The binder covered a mixed surface on its target, a protein-tyrosine-phosphatase from Verrucomicrobiota. Its first helix lay across a hydrophobic patch and a group of acidic side chains, while its second helix rested against aromatic residues nearby.

Target sequence: MKNVLFVCTGNTCRSPLAEVLFRDLVKDRADYQVGSAGVGAFSGQAASRNSAILAKERGLDLSMHQSRAATIDLIEAATHIFGMSRSHVAAILAEYPEAEDKVYLVSEFTADDHLRGRDLCDPFGGDLSEYRETLQHLEAMLPSVLAYIEQTWKDENADAEAGRGRQQGD

Starting sequence of the 68-residue minibinder: QRPLSEDDLDRLWKRLLRRRLRRVIRFLREGRIKPEPVVAAIMRGWLRQLRDDPEAAGIIEAFERLIQ

Each design made one replacement in the working design, meaning the best binder up to that point. All structures and changes in binding came from computation, not from experiment.

## Design 1: R32K

Arg32, in the loop after the binder's first helix, formed a salt bridge with target Asp159. In the model, R32K appeared to leave the binder no better or worse at binding. Lys32 gave up the bridge, made a backbone hydrogen bond to target Lys154 and lay against Glu156, perhaps an even trade. Arginine stayed.

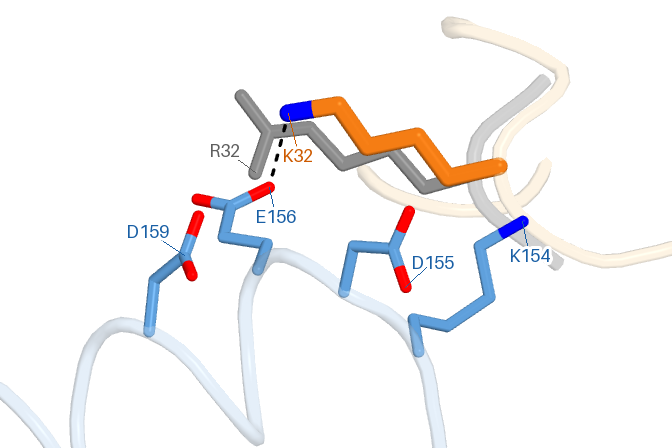
R32K, with the old side chain in gray, the new one in orange and target Lys154, Asp155, Glu156 and Asp159 in blue. Throughout, dashed lines are the polar contacts of just the one model drawn; the discussion ignores those that don't recur across predictions.

## Design 2: W13M

Trp13, on the first helix, rested against target Arg86, Val89, Leu105 and Glu108. With W13M, predicted binding improved greatly, and this became the working design.

Met13 kept all those partners except Glu108. Binder Glu6 gained a salt bridge with target Arg86, and binder Glu36 a backbone hydrogen bond to target Gln151, although some contacts disappeared, including the hydrogen bond from binder Arg20 to the backbone of target Val103. Slim, flexible methionine probably fitted this hydrophobic patch better than a rigid indole ring, letting the helix settle differently.

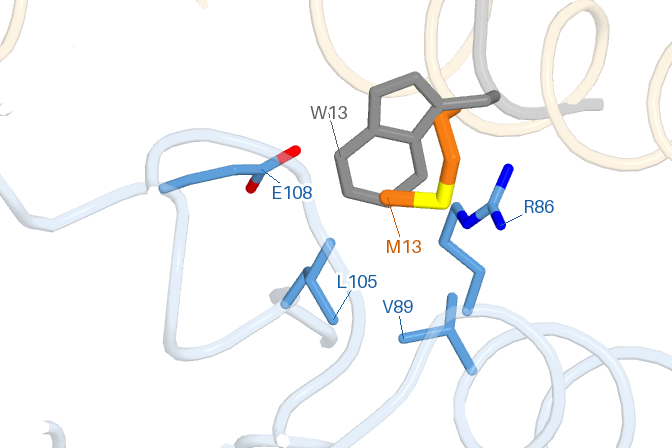
W13M beside target Arg86, Val89, Leu105 and Glu108.

## Design 3: Q49L

Gln49, on the second helix, leaned on target Arg116. What Q49L produced was unaltered binding in the prediction, so it was set aside. Leu49 touched target Arg116 and Gly117, while binder Glu36 lost a hydrogen bond to target Gln151. This target loop seemed to offer little reward for a more hydrophobic partner.

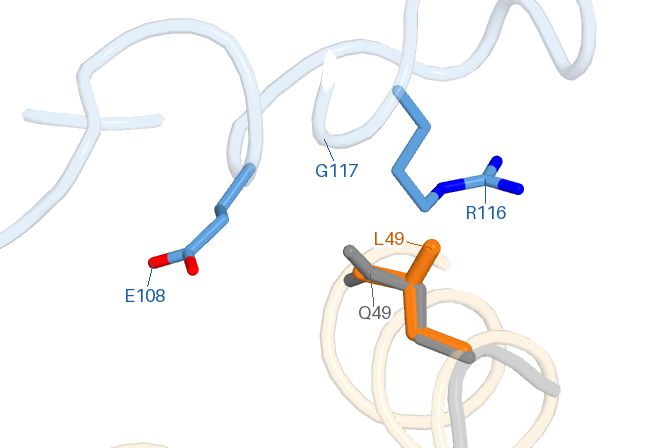
Q49L near target Glu108, Arg116 and Gly117.

## Design 4: Q1S

Gln1, at the binder's amino terminus, had no lasting contact with the target. Q1S appeared to make no difference to modelled binding and was not kept. Serine found no steady partner either, as would be expected of a position outside the interface.

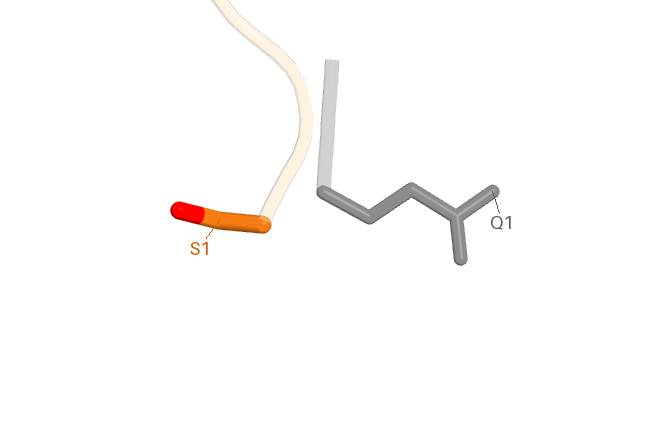
Q1S, with no target residue near enough to be shown.

## Design 5: Q49D

Q49D put a negative charge where binder Gln49 lay against target Arg116. Computed binding was essentially unaffected, and glutamine stayed. Asp49 did form a salt bridge with that arginine, and binder Gly45 gained a backbone hydrogen bond to it. Charged groups must shed water to pair, a cost that may have cancelled the gain.

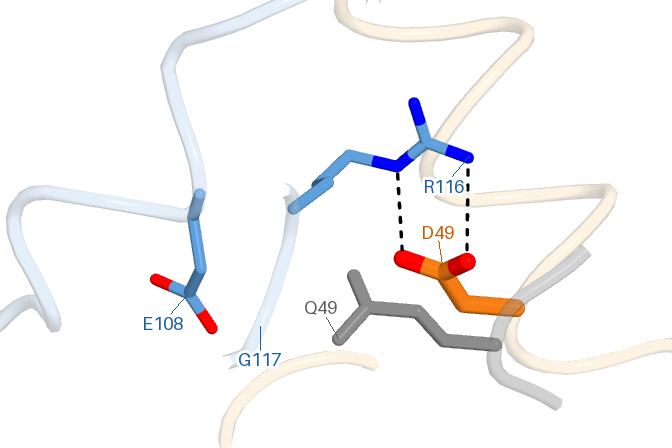
Q49D with target Glu108, Arg116 and Gly117.

## Design 6: Q49A

Q49A cut the same glutamine, the neighbor of target Arg116, back to a methyl group. The predicted result was unaltered binding, and the working design stood. Ala49 had no steady target contact, though binder Gly45 made a backbone hydrogen bond to target Arg116 amid other shifts. Since leucine, aspartate and alanine all matched glutamine, this side chain probably contributed little.

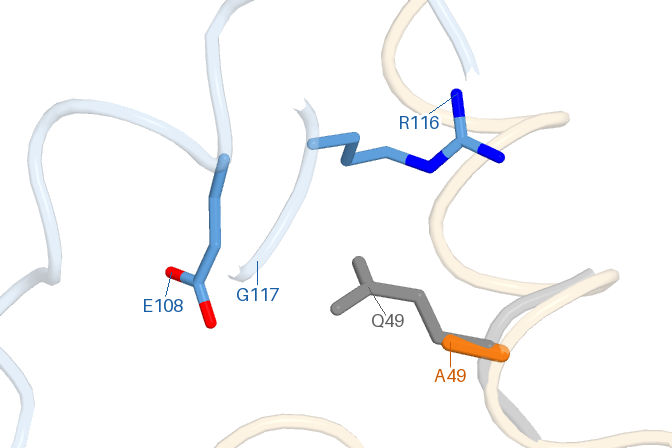
Q49A alongside target Glu108, Arg116 and Gly117.

## Design 7: W46I

Trp46, on the second helix, packed against target Glu108, Phe109 and Tyr148 and hydrogen-bonded to the backbone of Glu108. In the model, W46I left the binder worse at binding, so tryptophan was retained.

Ile46 reached only target Phe109. Elsewhere, binder Leu17 and Arg20 gained packing against target Glu108, but binder Arg23 lost its salt bridge with target Asp101, and binder Glu36 its hydrogen bonding to target Gln151. The site probably favored tryptophan because its broad ring could span the aromatic residues while donating a hydrogen bond. An isoleucine side chain could do neither.

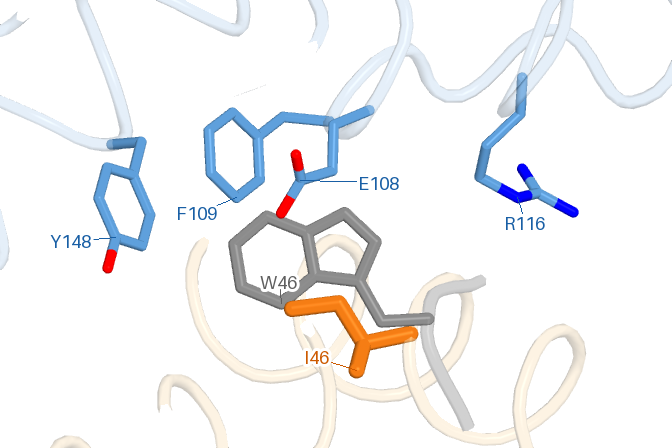
W46I among target Glu108, Phe109, Arg116 and Tyr148.

## Design 8: V38L

Val38, on the second helix, only grazed target Ser144 and Ala147. With V38L, predicted binding was unaffected, and valine stayed. The longer leucine touched the same residues just as lightly, suggesting that it found no hollow to fill on this target helix.

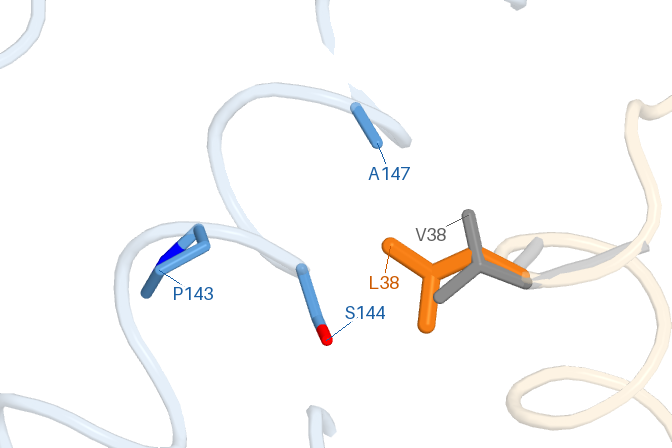
V38L near target Pro143, Ser144 and Ala147.

## Design 9: R15K

Arg15, on the first helix, formed a salt bridge with target Glu100. What R15K produced was much the same computed binding, and it was not adopted. Lys15 kept the positive charge but scarcely reached the glutamate. The bridge may have been dispensable because binder Arg19 also paired with target Glu100.

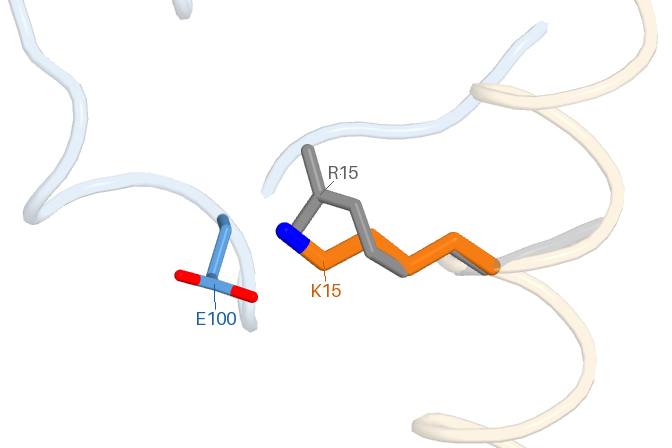
R15K opposite target Glu100.

## Design 10: I33Q

Ile33, in the loop between the two helices, brushed target Gln151 and Thr152. In the model, I33Q appeared to leave the binder better at binding, and it joined W13M in the working design.

Gln33 itself only skimmed target Gln151, so its own contacts did not explain the gain. However, binder Val24 now packed against target Tyr148 and Thr152, binder Phe27 met target Thr152, and binder Arg32 no longer sat near the like charge of target Lys154. A polar residue may have let the loop rearrange, seating the end of the first helix more closely.

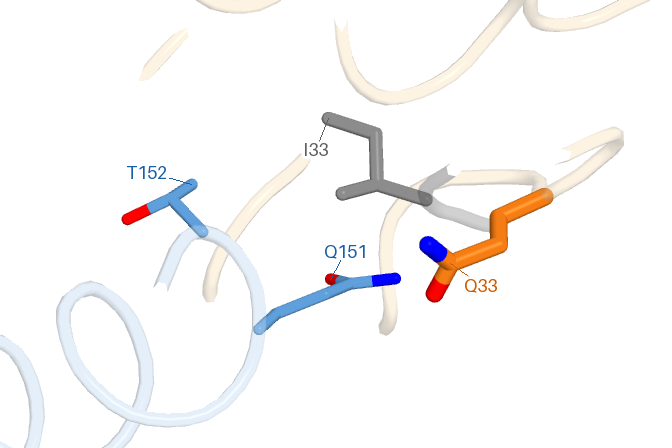
I33Q beside target Gln151 and Thr152.

## Design 11: L28I

Leu28, late in the first helix, rested on target Gln151. With L28I, modelled binding was unaffected, and leucine stayed. Ile28 made the same contact, so the branching of the side chain seemed to matter little here.

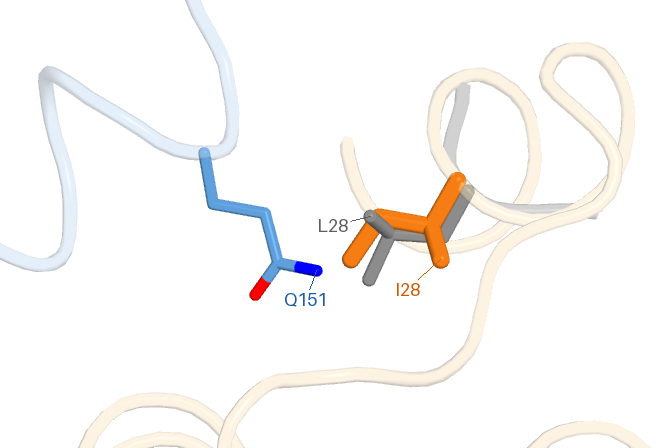
L28I next to target Gln151.

## Design 12: I42V

In the working design, Ile42 on the second helix lay against target Phe109 and Tyr148. I42V was predicted to yield unaltered binding and was not carried forward. Valine, one carbon smaller, held on to Phe109 but lost Tyr148, while binder Arg19 gained packing against target Asp101. The lost contact was probably minor or offset.

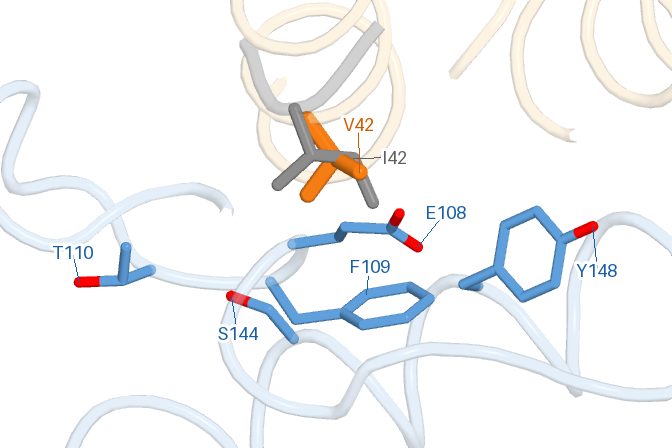
I42V with target residues including Phe109, Ser144 and Tyr148.

## Design 13: L28F

L28F placed an aromatic ring where binder Leu28 met target Gln151. The modelled binder appeared no better or worse for it, so leucine remained. Phe28 reached target Thr152 as well as Gln151, but binder Val24 lost that threonine, and binder Val38 lost target Ser144 and Ala147. The extra bulk seemed mainly to redistribute the packing.

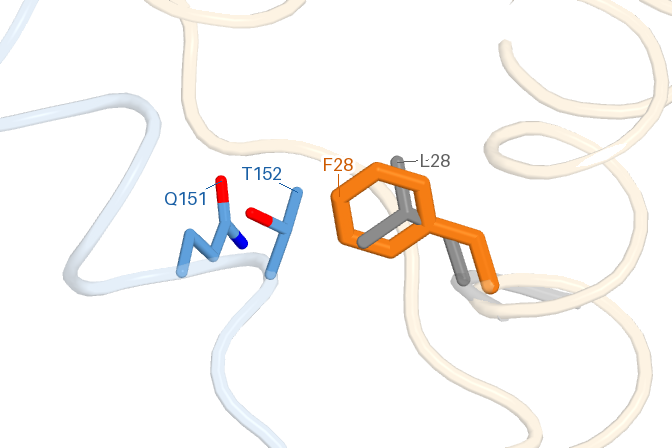
L28F beside target Gln151 and Thr152.

## Design 14: V24S

Val24, on the first helix, sat against target Tyr148 and Thr152. As for V24S, predicted binding held steady, and valine was kept. Ser24 hydrogen-bonded to the tyrosine, and binder Arg20 and Val39 gained packing against it. Because tyrosine offers both a ring and a hydroxyl, these contacts plausibly made up for the lost hydrophobic ones.

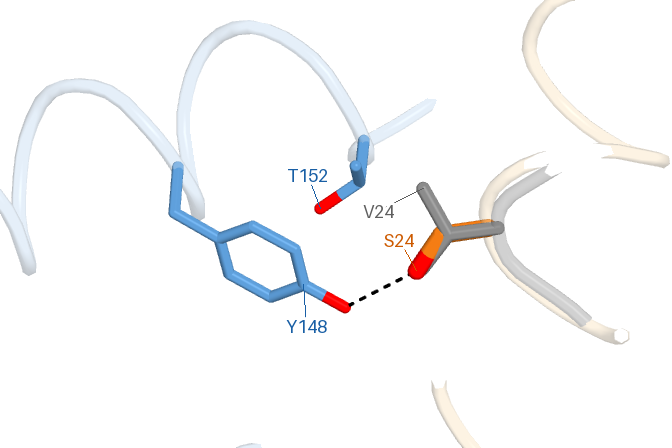
V24S near target Tyr148 and Thr152.

## Design 15: F27L

Phe27, on the first helix, covered target Thr152, Trp153 and Lys154. What F27L produced was unaltered binding in the model, and it was set aside. Leu27 kept Thr152 and Lys154 but no longer reached Trp153, which suggested that a smaller hydrophobic side chain was enough at this edge.

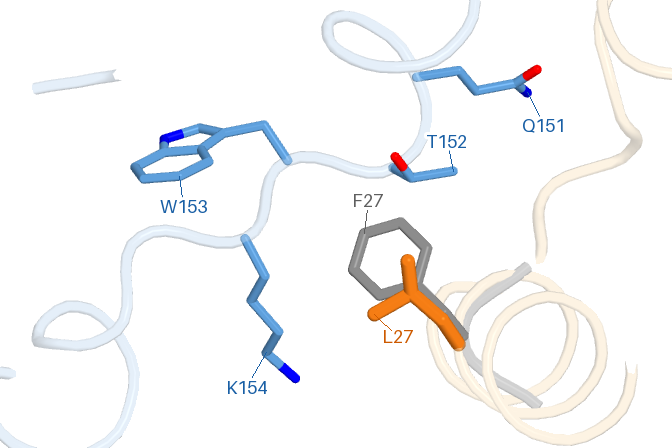
F27L with target Gln151, Thr152, Trp153 and Lys154.

## Design 16: E6Y

Glu6, early in the first helix, formed a salt bridge with target Arg86. In the model, E6Y left the binder neither better nor worse at binding, and glutamate stayed. Tyr6 made only glancing contact with the arginine, so the bridge was probably not the main source of the earlier gain from W13M.

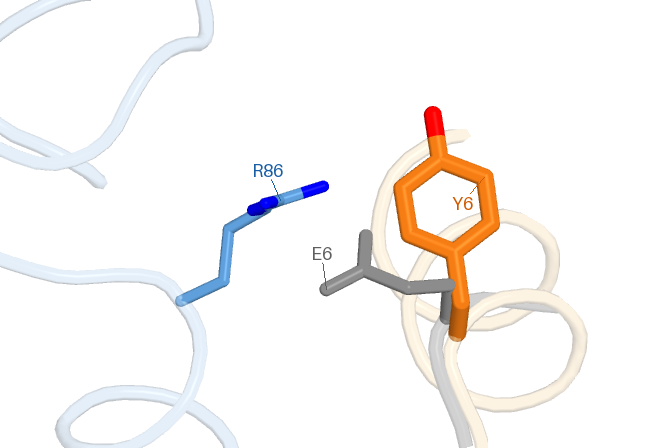
E6Y opposite target Arg86.

## The best design and what the predictions favored

The best design carried W13M/I33Q. It was predicted to bind far better than the starting binder, and its interface was modelled with confidence.

Final sequence: QRPLSEDDLDRLMKRLLRRRLRRVIRFLREGRQKPEPVVAAIMRGWLRQLRDDPEAAGIIEAFERLIQ

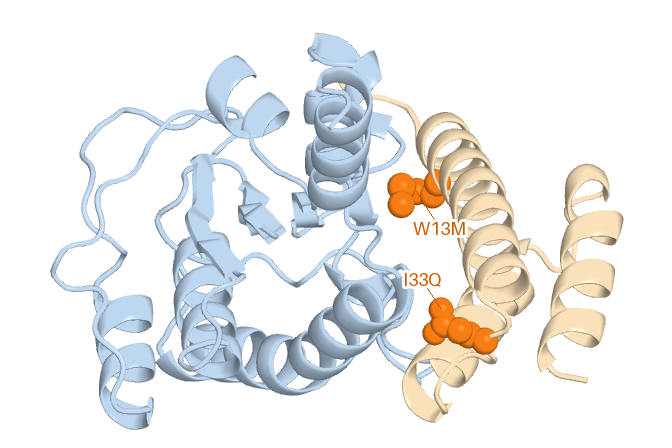
The whole final complex, with the target in pale blue, the binder in pale orange and the side chains from W13M/I33Q as orange spheres.

On the first helix, the predictions favored flexible, hydrophobic methionine over bulky tryptophan at binder position 13, against target Arg86, Val89 and Leu105. Binder Leu12 and Leu16 extended this packing to target Ala90 and Leu93, while binder Arg19, Arg20 and Arg23 paired with the acidic group of target Glu100, Asp101 and Glu108. Those leucines and arginines were never replaced, so their importance was inferred from contacts alone. In the binder's loop, polar glutamine was favored over isoleucine at position 33. On the second helix, the preference at position 46 was for tryptophan, spanning target Phe109 and Tyr148 and hydrogen-bonding to the backbone of Glu108.

Binder positions 24, 27, 28, 38 and 42 tolerated the replacements tried, and making or breaking salt bridges at positions 6, 15, 32 and 49 changed predicted binding little. The choices to avoid, by these predictions, were a large rigid ring at binder position 13, a hydrophobic residue like isoleucine at 33, and a smaller aliphatic side chain in place of Trp46.